The starting design was a 94-residue helical minibinder set against a lipocalin/cytosolic fatty-acid binding domain-containing protein from Patellogastropoda, the true limpets.

Target sequence, possibly one domain of the protein: MAALIGKWKKETTDNLGPLMDKMGISDQAKQMISNSNPTVEISQNGDTWNFITTIGDKNRDIKFKLGEEFENNALNGETVKSVITLEGDSMVEKFDWRGKTVTITRKVVDGKLVSTMSTDGVTAVFTLVRNC

Starting binder: SPEESEEIVREAARELMAIAEAGGEASLDDFRRLLFRAWNRFDQEQFRRFLELLARNDRFWEILKSSPEMRQSFIAYLEVFGFLFGGYDLDFDR

The predicted pose of the binder on its target:
């Protein structure tokens, strides 16, 4: 899991449009999300993980412990209760949203952070590179 | 200053409300441009406050009923802000 630690920036996305359609995201919001260029800083202090996502002068600072519920947000901005666990080499996040389970995985593959988001049979893939 | 920051946010909210009240095709473009300008000019707390002032205003929602496109544009910013930056537990008392 130490491989996840560091600073990352978005390189590519795949199948994000269909996923956002499945989740009922408005056309304007889809465009705004797709055009964003986030950076993510992942760190750990003891048993507490910290994910800081930054776009321009705005950021999101999330802290969590594995196996413990924490608040996160679905693609439409709604607050959800998430749990993150480790499954092999992957960090796996799950939350229920509008009667569906949303699953997010994060794993380092060939030096890149590969994140997936899946619900209702649709999967989007986000690929991030080290941001030094 | 905190006082200047709050006044800037409140003035932007009043301006958006006025544009929505005016209606018409030109007003939709002005509405979208003001939202985009606020998104880019305001820091995170200013933008959250801007959305809060408008989303807690029942008259604003009444005005937006007559313009689905304005309503959708405003809701898009609520959705994106909540998803990307968190803190979407804004209690709208609605």
């Amino acid at each position: 899991m130490a491989a996840l630690i560091g600073k990352w920036k978005k390189e590519t996305t795949d199948n994000l449009g269909p996923l956002m359609d499945k989740m009922g995201i408005s056309d304007q919001a889809k465009q705004m999300i797709s055009n964003s260029n986030p950076t993510v800083e992942i760190s750990q202090n003891g048993d507490t993980w910290n994910f800081i996502t930054t776009i321009g002068d705005k950021n999101r600072d999330i802290k969590f412990k594995l196996g413990e519920e924490f608040e996160n947000n679905a693609l439409n901005g709604e607050t959800v209760k998430s749990v993150i666990t480790l499954e092999g080499d992957s960090m796996v996040e799950k939350f229920d949203w509008r009667g569906k389970t949303v699953t997010i995985t994060r794993k380092v593959v060939d030096g890149k952070l590969v994140s997936t988001m899946s619900t209702d049979g649709v999967t989007a893939v986000f690929t991030l590179v080290r941001n030094c | 200053s905190p006082e200047e920051s709050e006044e800037i946010v409140r003035e932007a909210a009043r301006e958006l409300m006025a544009i929505a009240e005016a209606g018409g095709e030109a007003s939709l473009d002005d509405f979208r441009r003001l939202l985009f300008r606020a998104w880019n000019r305001f820091d995170q707390e200013q933008f959250r406050r801007f959305l809060e002032l408008l989303a807690r205003n029942d008259r604003f929602w009444e005005i937006l009923k007559s313009s689905p496109e304005m309503r959708q544009s405003f809701i898009a910013y609520l959705e994106v802000f909540g998803f990307l930056f968190g803190g979407y537990d804004l209690d709208f008392d609605r």

All structures and outcomes here were computed, not measured.

Helix 5 of the binder supplied most contacts. Its S73, A76, Y77 and V80 lay along the target helix bearing Q28, A29 and M32, while its F83, L84 and F85 reached a hydrophobic patch including target I33, I55 and L75. Binder W39, F42, Q44 and F47 gathered around target K58.

## Step 1: Y88P and F92L

Engineered into the starting design, our first baseline, Y88P and F92L preserved predicted binding. Both sat in a binder loop. Y88 had only grazed target T79, and F92 and both replacements had no stable partner, so there was probably little to lose. Neither edit was kept.

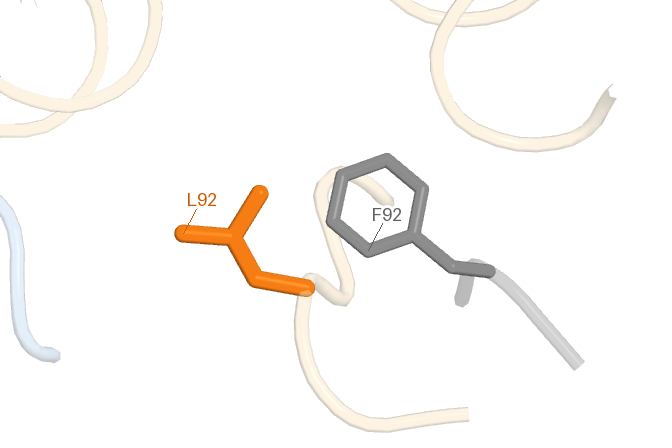
F92L, with the old binder overlaid on the new pose, the old side chain gray and the new orange; target residues, blue elsewhere, are too distant to draw. Only one of the repeated predictions is pictured each time, with dashes for its possible hydrogen bonds; the description keeps to bonds found in a majority of the models.

## Step 2: E79Y and F85Y

I'd call E79Y with F85Y a heavy loser for predicted binding, and the pair was dropped. In helix 5, E79 had hydrogen-bonded to target S26, and F85 had rested against target I55, K58 and N59. The variant could not be placed reliably, so neither tyrosine could be singled out.

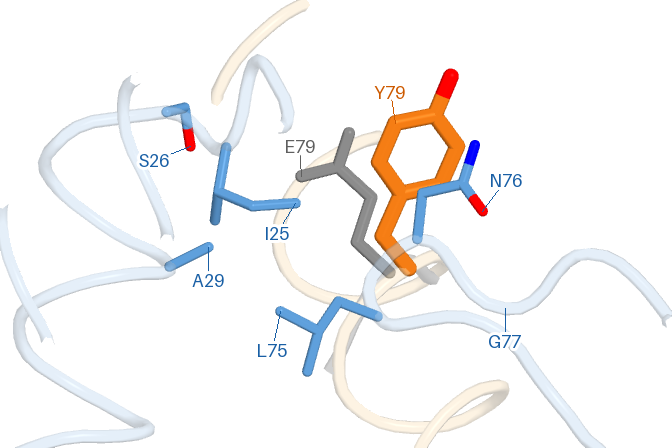
E79Y with target I25, S26, A29, L75, N76 and G77.

## Step 3: F47E and F83Y

With F47E and F83Y, predicted affinity decreased, and the baseline stood. In helix 3, E47 kept contact with target K58 and added a salt bridge. Y83 still met target A74 and L75, but lost target I33 and a backbone hydrogen bond to target R60. A hydroxyl may suit that greasy patch poorly, though either edit could have been responsible.

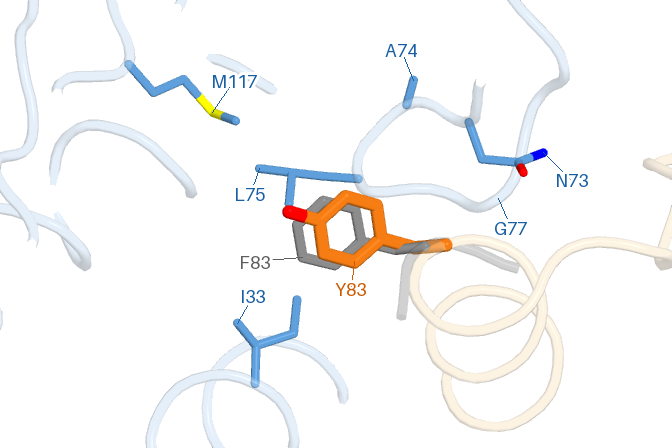
F83Y with target I33, N73, A74, L75, G77 and M117.

## Step 4: G87A

When G87A was applied, modelled binding stayed flat. The loop glycine had brushed target N73, and alanine made no lasting contact. Its methyl group apparently offered nothing, and it was not kept.

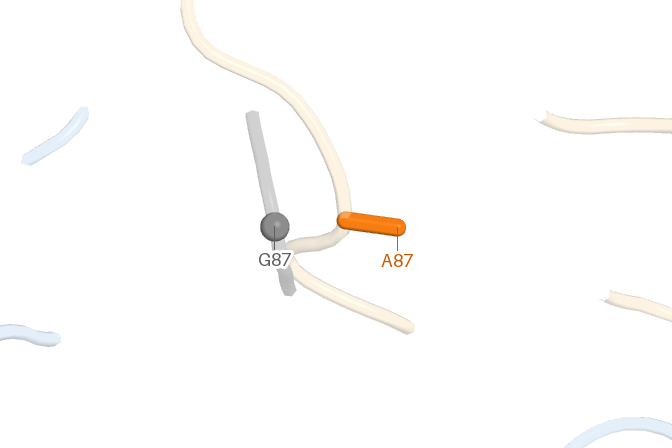
G87A, with no target residue near enough to draw.

## Step 5: Y77S

Built into the baseline, Y77S loosened predicted binding and was discarded. The tyrosine in helix 5 had lain against target M32, which serine scarcely reached. Binder E79 also lost its hydrogen bond to target S26. The contacts alone did not establish what caused the drop.

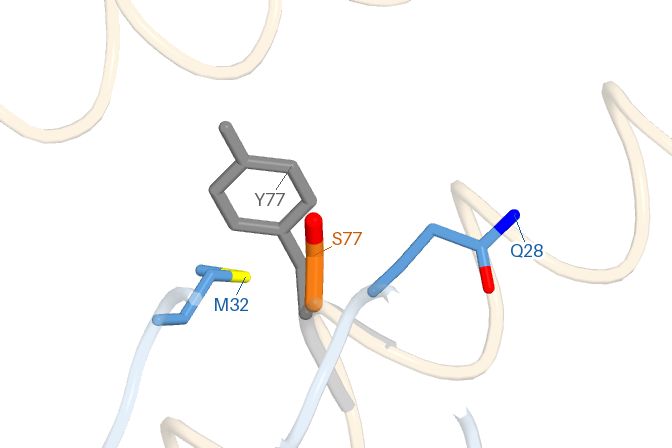
Y77S with target Q28 and M32.

## Step 6: Q72G

I'd call Q72G neutral for predicted binding. This helix 5 glutamine had only skimmed target S26, D27 and Q28, and glycine still skimmed the last. The side chain seemed dispensable in this pose, but the baseline retained it.

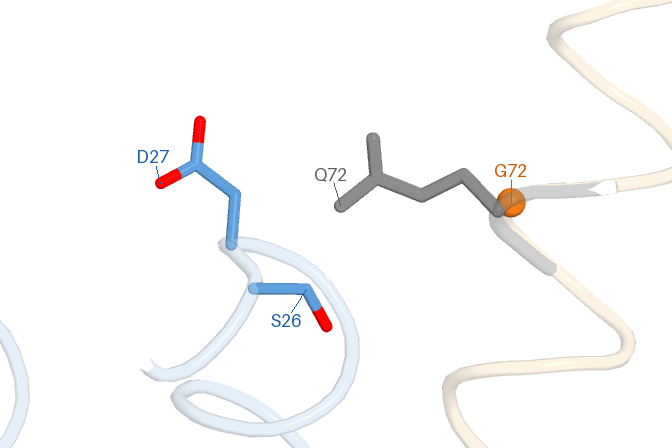
Q72G with target S26 and D27.

## Step 7: G87F

The G87F variant's computed affinity was maintained. The loop exchanged a glancing contact with target N73 for one with target T79, and binder W39 settled against target M32. The large ring apparently found no snug site, and glycine stayed.

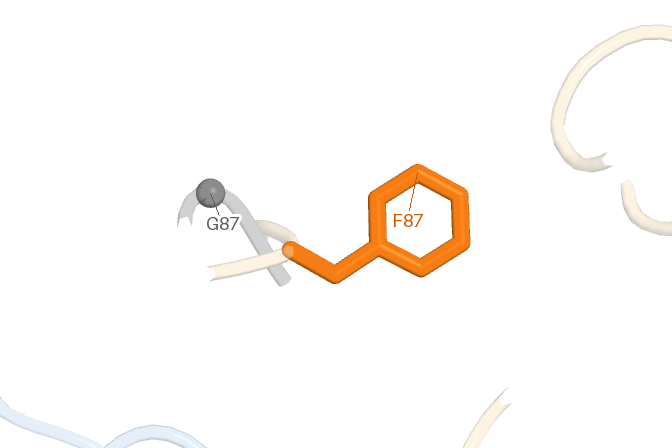
G87F, with no target residue close enough to show.

## Step 8: Y77N

With Y77N applied, predicted binding stayed level, as did the baseline. Like serine, asparagine hardly reached target M32, so losing the ring's packing could not by itself explain step 5. This time binder E79 kept its hydrogen bond to target S26, which may account for the difference.

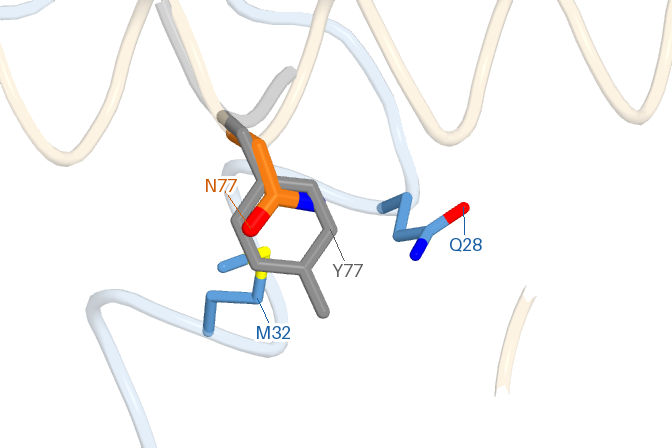
Y77N with target Q28 and M32.

## Step 9: S73Q

Introduced into the baseline, S73Q tightened predicted binding and was carried forward. Both side chains hydrogen-bonded from helix 5 to target Q28, but the pose shifted. Binder E79 and F83 gained packing against target I25, while binder Q44 traded a hydrogen bond to target N59 for packing. Binder A76 left target A29, and F83 lost its backbone bond to target R60. The longer glutamine plausibly let the helix settle differently while holding the same partner.

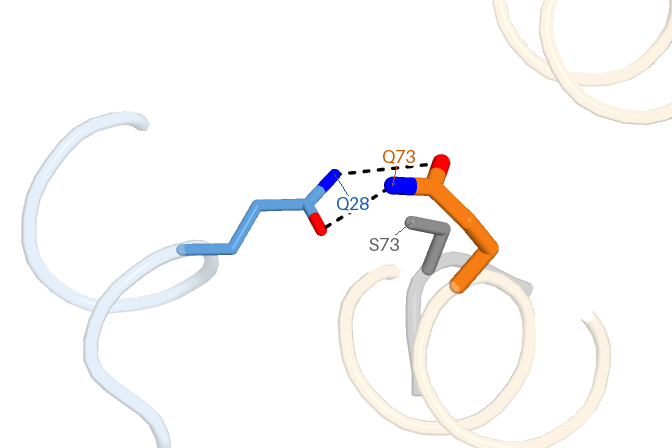
S73Q with target Q28.

## Step 10: G82Q and G87P

I'd call G82Q with G87P a winner for predicted binding, and both joined the baseline. In helix 5, Q82 leaned on target L75, where glycine had lacked a steady partner. In the loop, P87 nestled against target N72, N73, A74 and V80, replacing a faint touch. Binder E79 gained a salt bridge to target R98, and binder W39 and L90 met target M32 and W97, respectively.

Proline restricts the backbone and may have ordered the loop as alanine and phenylalanine had not. Those were tried on an earlier baseline, however, and neither new edit was tested alone.

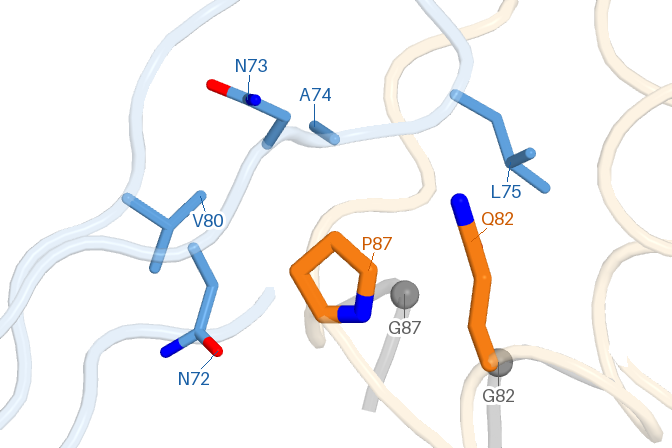
G87P and G82Q with target N72, N73, A74, L75 and V80.

## Step 11: D43T and L84Y

With D43T and L84Y, expected affinity was maintained, and neither was adopted. Loop position 43 remained at the fringe of target D57 and K58. In helix 5, Y84 kept leucine's contacts with target I33 and I55, reached target S36 and P38, and hydrogen-bonded to the target I33 backbone. Losses elsewhere, including binder F83 against target M20, may have offset these gains.

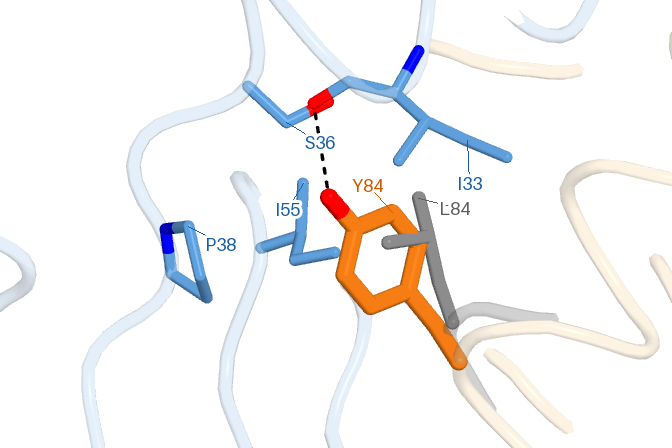
L84Y with target I33, S36, P38 and I55.

## Step 12: L84Y

When L84Y was applied alone, modelled binding again stayed flat, and leucine remained. Tyrosine made the same contacts, while binder W39 and F83 again left target M32 and M20. This suggested that D43T had not been masking a benefit: extra contacts at one residue need not improve the whole interface.

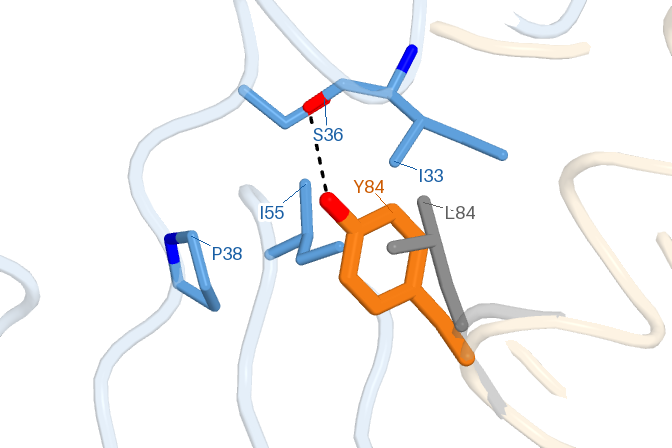
L84Y beside target I33, S36, P38 and I55.

## Step 13: F92Y

Engineered into the baseline, F92Y weakened predicted binding and was dropped. Unlike in step 1, this loop phenylalanine now rested on target L75 and N76. Tyrosine held neither, the pose moved, and binder L51 also lost target L75. The position had probably become sensitive once it joined the interface, where a hydroxyl can be costly to bury.

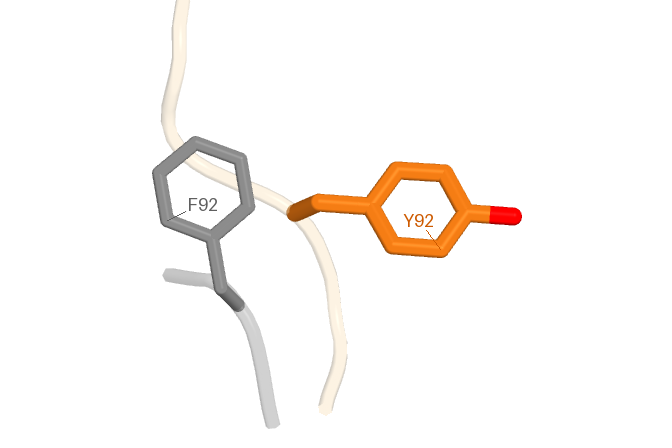
F92Y, with the old binder overlaid on the new pose and no target residue near enough to draw.

## Step 14: F47V and F85L

I'd call F47V with F85L a heavy loser for predicted binding, and neither was kept. V47 scarcely reached target K58, which the ring had pressed against. L85 retained target K58 and N59 but lost target I55 and R60, including the backbone hydrogen bond to R60, and the pose shifted. Smaller side chains probably covered this target strand less well, though their separate costs were unknown.

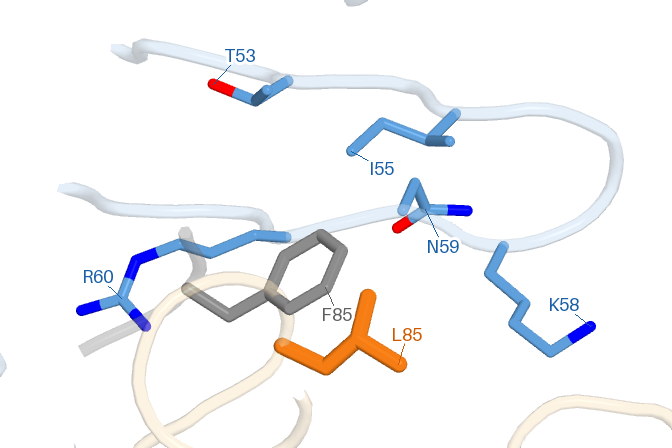
F85L with target T53, I55, K58, N59 and R60.

## Step 15: D58K and L84Y

With D58K and L84Y, computed affinity held steady, leaving the baseline unchanged. Binder position 58, in helix 4, had no lasting target contact with either charge. Y84 again bonded to the target I33 backbone while binder F83 lost target M20, consistent with the earlier trade-off.

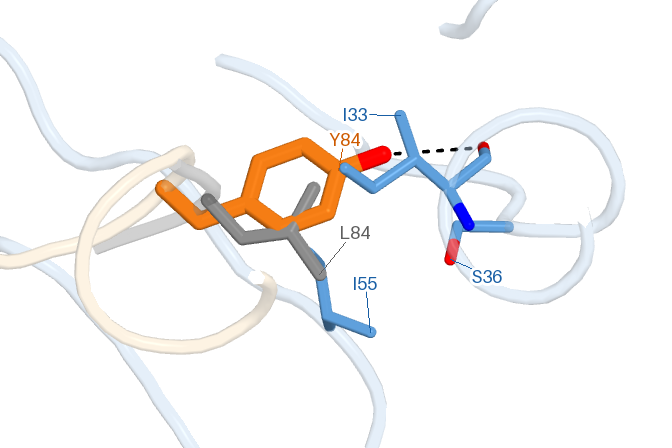
L84Y with target I33, S36 and I55.

## Step 16: D43Q and Q73Y

When D43Q and Q73Y were applied, predicted binding went down, and both were discarded. Position 43 still only brushed target D57 and K58, whereas Y73 lost glutamine's hydrogen bond to target Q28. That loss is a plausible cause, but the edits were not separated.

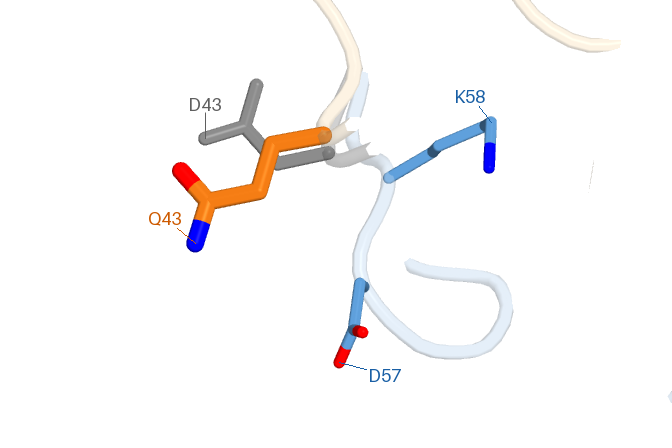
D43Q with target D57 and K58.

## What this target wants

The best design carried S73Q, G82Q and G87P, and was predicted to bind far better than the start.

Final binder: SPEESEEIVREAARELMAIAEAGGEASLDDFRRLLFRAWNRFDQEQFRRFLELLARNDRFWEILKSSPEMRQQFIAYLEVFQFLFGPYDLDFDR

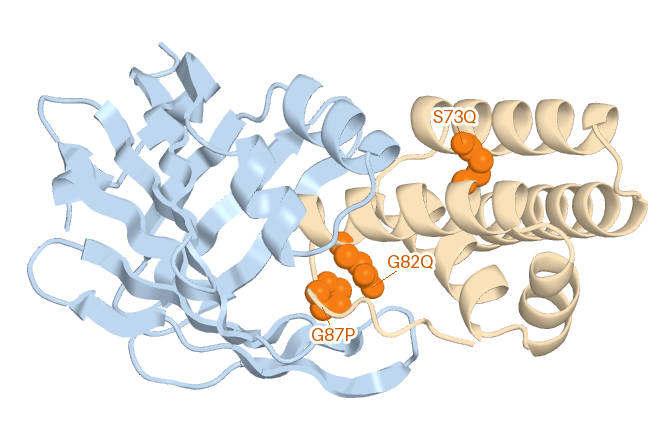
The final complex, with the target pale blue, the binder pale orange and the side chains changed by S73Q, G82Q and G87P as orange spheres.

The predictions favored a hydrophobic centre on binder helix 5, with V80, F83, L84 and F85 covering a patch that included target M20, I25, I33 and I55. Polar binder residues flanked it: glutamine at 73 bonded to target Q28, and glutamate at 79 to target S26 and R98. Around target K58, the favored arrangement kept phenylalanines at binder 47 and 85, plus backbone hydrogen bonds from binder W39 and F42. Near target L75, it combined binder Q82 and P87, supported only as a pair, with phenylalanine at 92.

The predictions argued against serine at binder 77, tyrosine at 92, and the paired edits that shrank both 47 and 85, put tyrosines at 79 and 85, made 47 and 83 more polar, or replaced D43 and Q73. Tyrosine was tolerated at 84, but nowhere did introducing it improve predicted binding.